# Side-chain swaps in a minibinder against a SET domain-containing protein

The target was a SET domain-containing protein from Clupeocephala.

Target sequence: MGPLQKMAATRTRRTKLSPKDEAAYFSSMIKDKDGFDIKYINSVKGRGVFSCRHFQKGDFLVEYRGDVITKQEYERRLRVYHRALEGFLFEFRFNGKQLWVDAAREDGSLGRLVNDDHMNPNSKMKTITVDRKPHLCLFAIKDISPGGRD

Starting binder sequence: MYEINAREYFRSMELIVGDPEDLAELRRLEALFRRDGAEAVREALEAYNARIQAAGKLPVPFRIRFR

Folding the sequences together gives this model.
Amino acid sequence: MGPLQKMAATRTRRTKLSPKDEAAYFSSMIKDKDGFDIKYINSVKGRGVFSCRHFQKGDFLVEYRGDVITKQEYERRLRVYHRALEGFLFEFRFNGKQLWVDAAREDGSLGRLVNDDHMNPNSKMKTITVDRKPHLCLFAIKDISPGGRD
Amino acid sequence: MYEINAREYFRSMELIVGDPEDLAELRRLEALFRRDGAEAVREALEAYNARIQAAGKLPVPFRIRFR
Repeated sequence: MGPLQKMAATRTRRTKLSPKDEAAYFSSMIKDKDGFDIKYINSVKGRGVFSCRHFQKGDFLVEYRGDVITKQEYERRLRVYHRALEGFLFEFRFNGKQLWVDAAREDGSLGRLVNDDHMNPNSKMKTITVDRKPHLCLFAIKDISPGGRD
Repeated sequence: MYEINAREYFRSMELIVGDPEDLAELRRLEALFRRDGAEAVREALEAYNARIQAAGKLPVPFRIRFR
């Protein structure tokens, strides 16, 4: 019975990671959790992400993963980007600093596929800190059933 | 589908293409574009874009204009 086995036994006492701790875990691993499908929506929105299992109010859903950039770099990218890419730049504040996440790079992540018709009503964006770095993460603000949009 | 001119394409794609081989080819095509103009690169750049799009590597679908 090794140390890892002891930790697993402790965790099976129904202790789950809190939504914030789960978000930190997946952000640190640069991975998305299971429970989502990608489906084509239309020629304007492209692909979207949909839940394929139940989520409870407060659950961590997905990270809005991308490059964290400063105002100077944000302004440079705006001069360079085609207009269709500007919507991938999400502004936030962290420790009094104005920052953006630029999710335009295709990296296989789910958060950049969230459309504004569904994730905004069913989720809330929060900044979490992982290893002293900010991550933008979406959390459910109501229960979500399978087959619904996130 | 969004229409994009070749200059916008090179500038935008430089920032969103992560694969080193795809980026190297993009830069080679940009050099050809600057040296020999849009007609010289048109067929190759359309093929590049089709490949990148088919691989799911575009954040939005682009059609490249050369005029």

All structures and outcomes reported here were predicted by a model, and none was verified by experiment.

## S12Y

With S12Y built into the starting design, the first template, the target was predicted to find the binder a far looser partner. S12, in the binder's first helix, had hydrogen-bonded to the backbone of target H82, whereas the mutant could not be placed reliably. A tyrosine ring was probably too bulky for so close an approach.

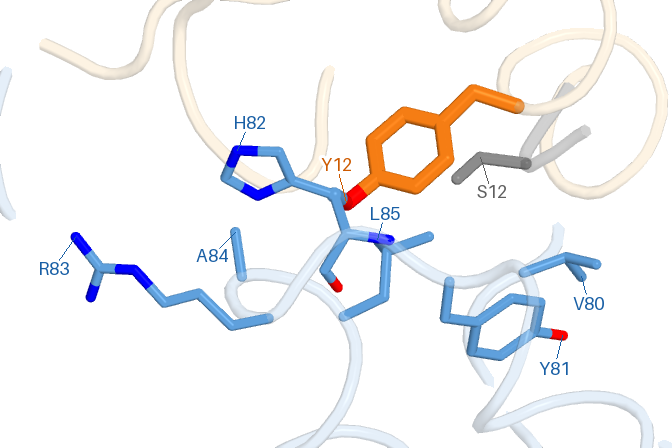
The S12Y swap near target Y81, H82 and L85, with the old side chain in gray, the new one in orange and target residues in blue. These views use one predicted model apiece and draw its polar contacts as dashes; the description keeps to bonds found in a majority of the models.

## I16V, P59K and V60I

The modelled interface for I16V, P59K and V60I was better than the template's. Binder loop residue P59 had rested against target L85 and F88. Lysine kept the F88 contact, added L113, paired its backbone with that of target R47, and donated side-chain hydrogen bonds to the backbones of R47 and L113. Proline lacks both a backbone NH and a side-chain donor, which may explain the gain, although the swaps were not separated.

In the first helix, V16 traded contacts with target Y81, A104 and R105 for L85 and a backbone bond with E106. I60 left target F88 and only grazed the S43–G46 loop. This mutant became the template.

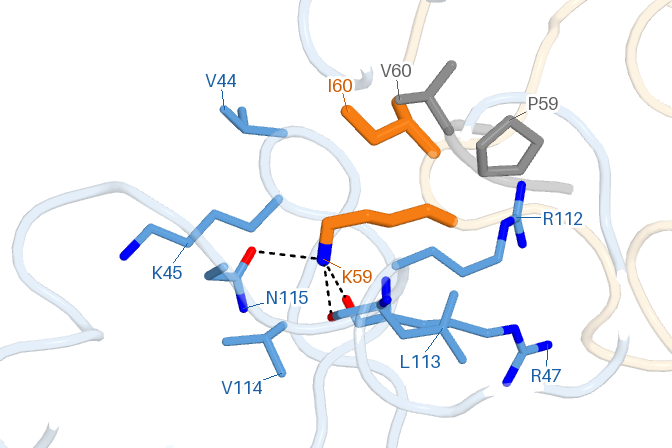
P59K and V60I near target K45, R47 and L113, with the old binder laid onto the new pose.

## Y2L, V17L and K57E

Predicted affinity following Y2L, V17L and K57E fell sharply relative to the template. Binder Y2 had lain across target H82, R83 and A84, but leucine merely brushed S43 and A84. L17 lost a backbone bond to target R105, while E57 stayed against target E106, placing like charges together. Both the missing ring and repulsion could have contributed.

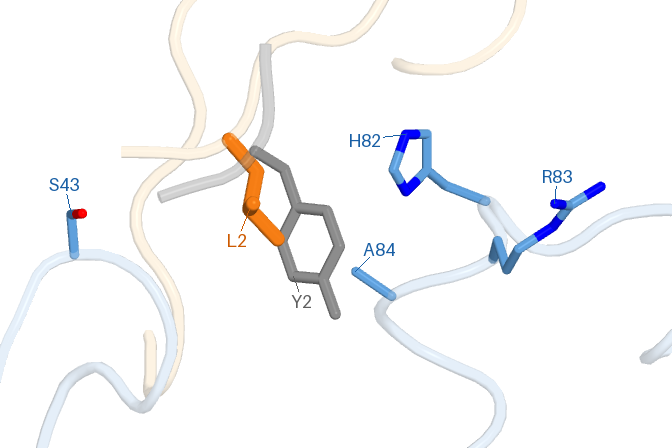
Y2L beside target S43, H82, R83 and A84.

## R11K, L15I and I60V

Computed binding strength for the R11K, L15I and I60V mutant was far below the template's, and no dependable pose emerged. Binder R11 and I60 had made only glancing contacts, whereas L15 had met target Y81 and bonded through its backbone to R105. Isoleucine, which branches nearer the backbone, may have fitted this helical site poorly.

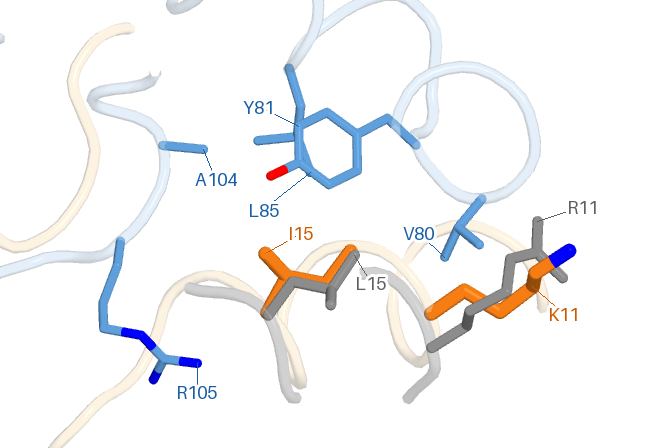
L15I and R11K near target V80, Y81 and R105.

## E8Y, G56D and I60Y

The modelled interaction of the E8Y, G56D and I60Y mutant lost much strength against the template. Binder E8 had leaned on target H82, G56 had skimmed target R47, and I60 had bordered the target's S43–G46 loop. All three swaps added bulk, so crowding was plausible, but the pose was too uncertain to show it.

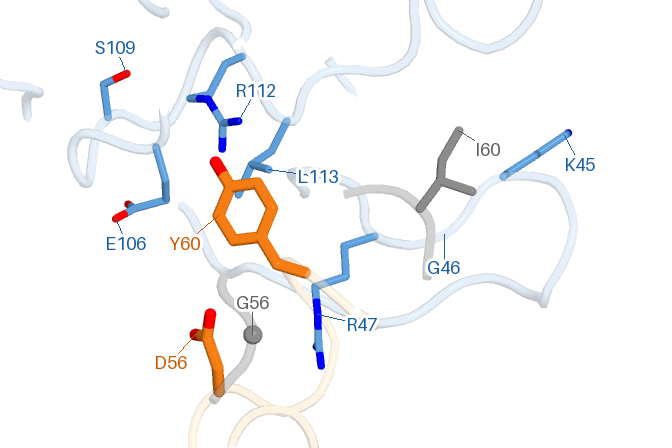
I60Y and G56D near target K45, G46 and R47, with the mutant laid onto the template's pose.

## G18N, G56L and K59R

Together, G18N, G56L and K59R were a large predicted loss for binding, leaving no trustworthy pose. Arginine's broad, flat tip may not have reproduced the lysine's bonds to the backbones of target R47 and L113. Replacing two loop glycines, which lay near target R105 and R47 respectively, could also have strained the binder.

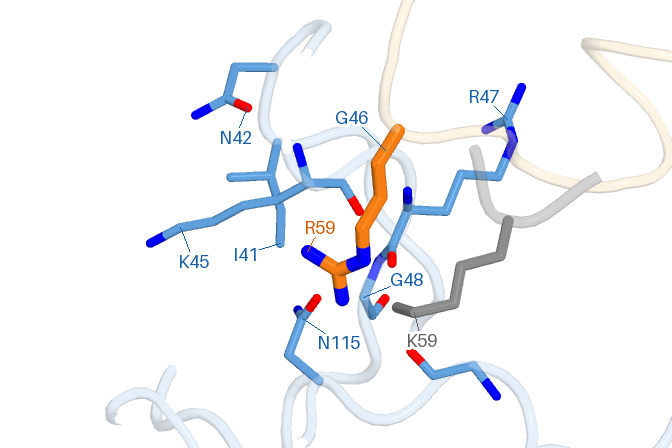
K59R among target K45, R47, L113 and N115.

## R11D, E30R and R67E

Once R11D, E30R and R67E were introduced, the target was expected to find the binder a tighter partner. Binder position 11 grazed target V80 before and after, and positions 30 and 67 made no lasting contact, so direct contacts did not explain the gain. Elsewhere, binder L15 reached target R77, V16 settled against target E106, and the L58 backbone bonded to target R47, while some other contacts lapsed. All three swaps entered the template.

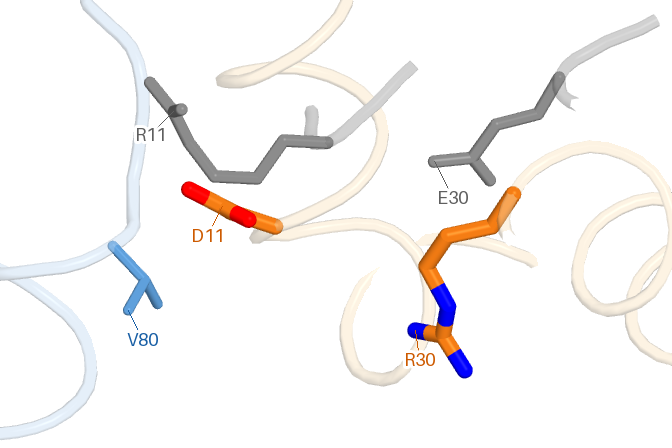
R11D and E30R, shown with target V80.

## L15A, V16F and K57F

The interface predicted for L15A, V16F and K57F was far poorer than the template's, with no reliable placement. Alanine was probably too short to cover target R77 and Y81 as L15 had. Binder V16 and K57 had both lain against target E106, with backbone bonds to E106 and R112 respectively, and aromatic rings may have forced these apart.

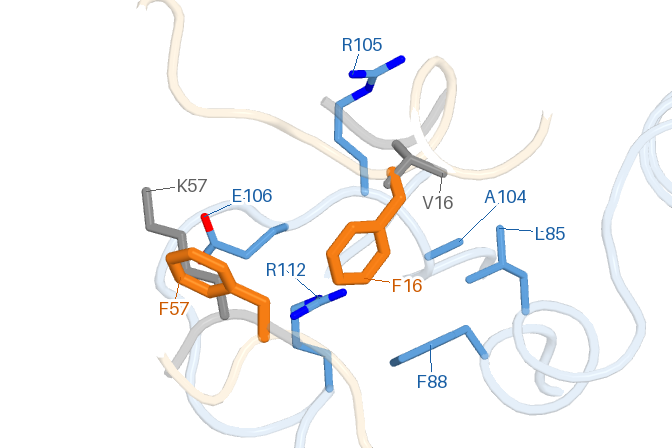
V16F and K57F near target L85, E106 and R112.

## G56R, K57E and L58E

Following G56R, K57E and L58E, modelled affinity dropped far below the template's. The binder adopted a different pose, losing the backbone bonds from position 57 to target R112 and from position 58 to target R47. The new glutamates may have been unwelcome near the acidic target E106.

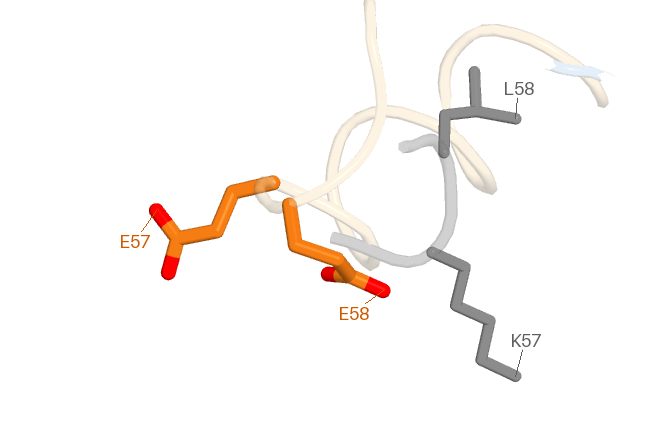
K57E and L58E, with the old binder laid onto the new pose and no target residue close enough to draw.

## L15F, G18R and K59W

Predicted binding strength for the L15F, G18R and K59W mutant was much lower than for the template. Yet F15 added target V80 to R77 and Y81, R18 reached target D107, and W59 still met target F88 and L113. Position 59 did lose its backbone pairing with target R47, and binder V17, Q53 and K57 lost hydrogen bonds. The larger residues may have bought their contacts at the expense of backbone fit.

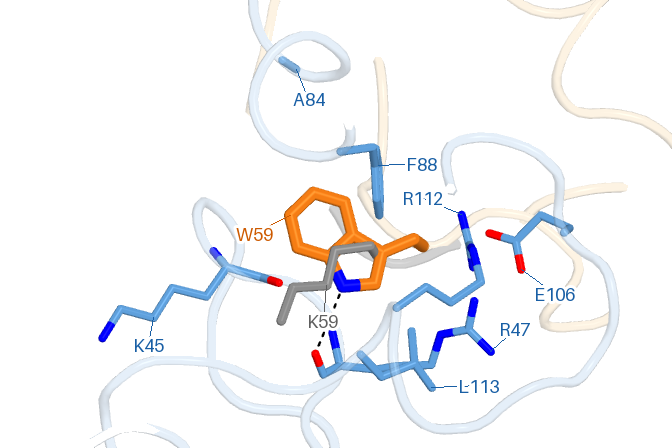
K59W among target R47, F88, E106 and L113.

## E21A

The interaction computed for the E21A mutant gained strength over the template. Position 21, in the binder's second helix, had no stable target contact in either form, so the effect was presumably indirect, perhaps through charge removal or alanine's preference for helices. Binder M1 and Y2 gained contacts with target S43 and V44 respectively, while K57 lost its bond to target R112. The swap was carried forward.

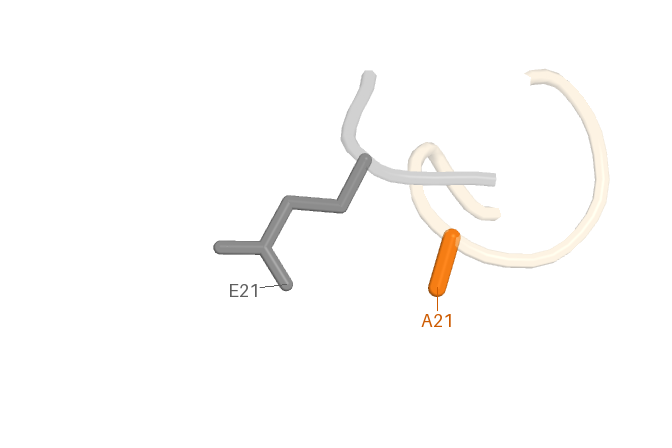
E21A, with no target residue near enough to draw.

## K59T

K59T alone was a large predicted loss for binding. In the template, the lysine side chain bonded to target N115 and the backbones of K45 and R47. Threonine kept the backbone pairing with R47 and the contacts with F88 and L113, but its hydroxyl bonded instead to target R47, E106 and R112. Hydrogen bonding as such was apparently insufficient, which suggested that lysine's reach or charge mattered.

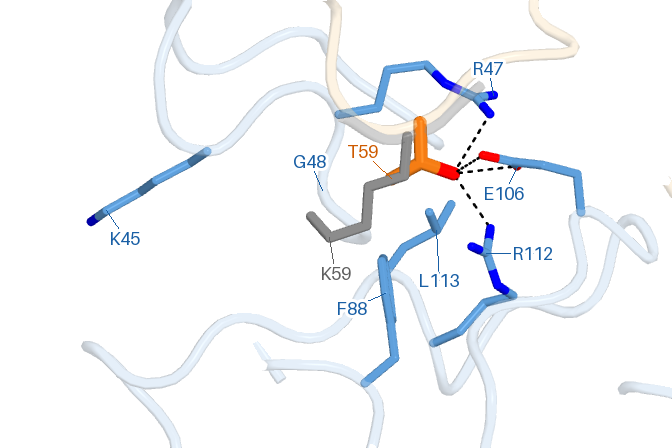
K59T among target K45, R47, E106 and R112.

## V16D

With V16D, the binder was predicted to be a far looser partner than the template. Valine had sat against target A104 and paired its backbone with E106. Aspartate only skirted target H82 and R83, in an altered pose. A carboxylate was probably costly to bury here, particularly beside a glutamate.

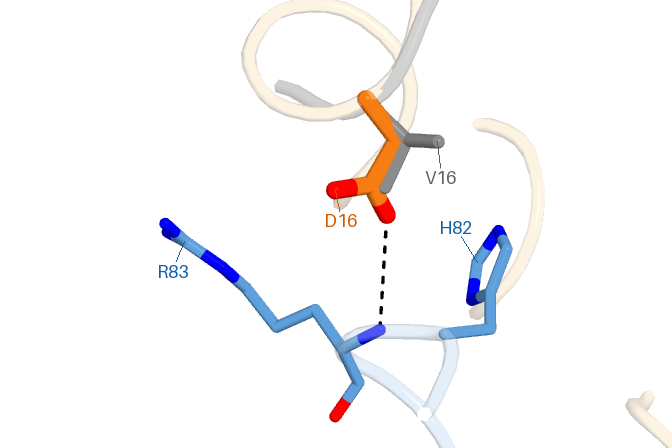
V16D near target H82 and R83, with the old binder laid onto the new pose.

## S12F, M13L and K59R

The computed interface for S12F, M13L and K59R was far worse than the template's, and its geometry was unresolved. Binder M13 had only brushed target L85, making the other swaps likelier causes. Phenylalanine removed the hydroxyl that bonded to target H82, and arginine may again have fitted the lysine's site badly.

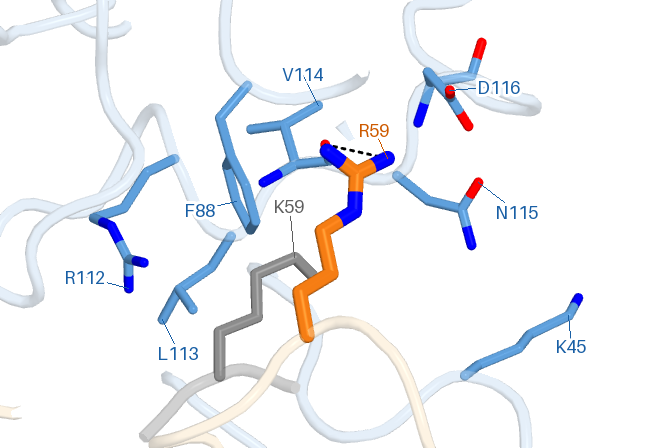
K59R near target K45, F88, L113 and N115.

## I4V, E14Q and L58F

Expected affinity after I4V, E14Q and L58F decreased steeply from that of the template. V4 retained target H82, Q14 lost a faint contact with target R105, and position 58 moved from target E106 to L85 and F88. That hydrophobic pairing looked reasonable, but binder M1 and Y2 lost target S43 and V44. The contacts singled out no cause.

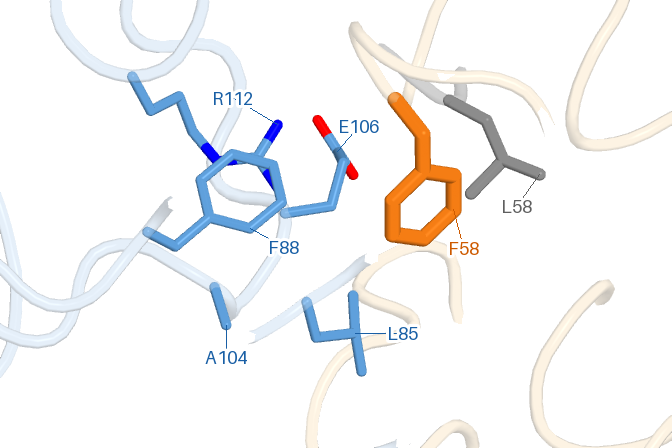
L58F near target L85, F88 and E106.

## I4T, V17A and K57Q

Modelled binding strength for the I4T, V17A and K57Q mutant was far lower than for the template, and no credible pose was found. Binder V17 and K57 had only lightly touched target R105 and E106. I4, in the binder's first strand, had pressed against target H82, a contact that the smaller, polar threonine may have weakened.

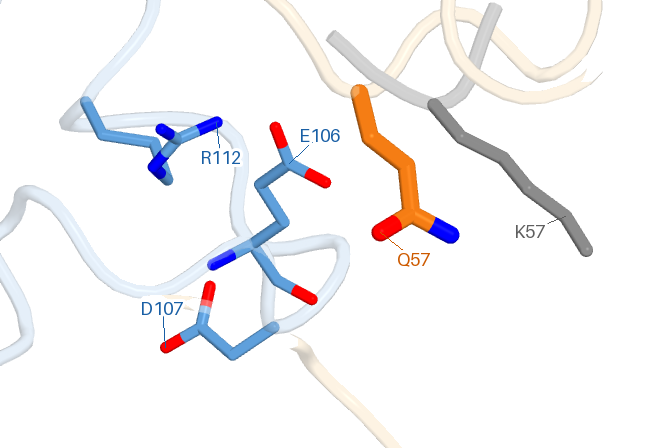
K57Q near target E106, D107 and R112.

## The design carrying R11D, I16V, E21A, E30R, P59K, V60I and R67E

The template established by E21A was the best design overall, with a confidently modelled interface and far better predicted binding than the start.

Final sequence: MYEINAREYFDSMELVVGDPADLAELRRLRALFRRDGAEAVREALEAYNARIQAAGKLKIPFRIRFE

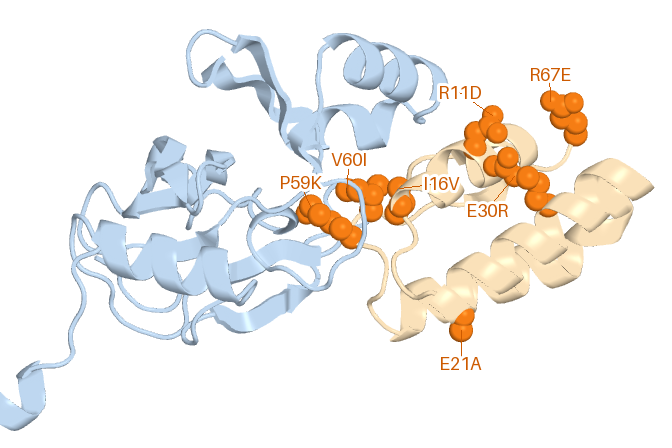
The whole final complex, with the target in pale blue, the binder in pale orange and side chains that differ from the start as orange spheres.

The predictions favored lysine at binder position 59, long enough to lie along target F88 and L113 while bonding to K45, R47 and N115. In the first helix, they favored a small hydrogen-bonding serine at 12 against target H82, leucine at 15 against R77 and Y81, and a compact hydrophobic residue at 16, with its backbone paired to target E106. Aromatic or aliphatic side chains at binder positions 2, 4 and 62 covered the target surface from H82 to L85, while binder M1 and P61 met target S43.

The clearest swaps to avoid, each predicted to be harmful alone, were tyrosine at 12, aspartate at 16 and threonine at 59. Arginine or tryptophan at 59, glutamate at 57, and replacements of binder L15 or G56 were also disfavored, although only in combination with other swaps.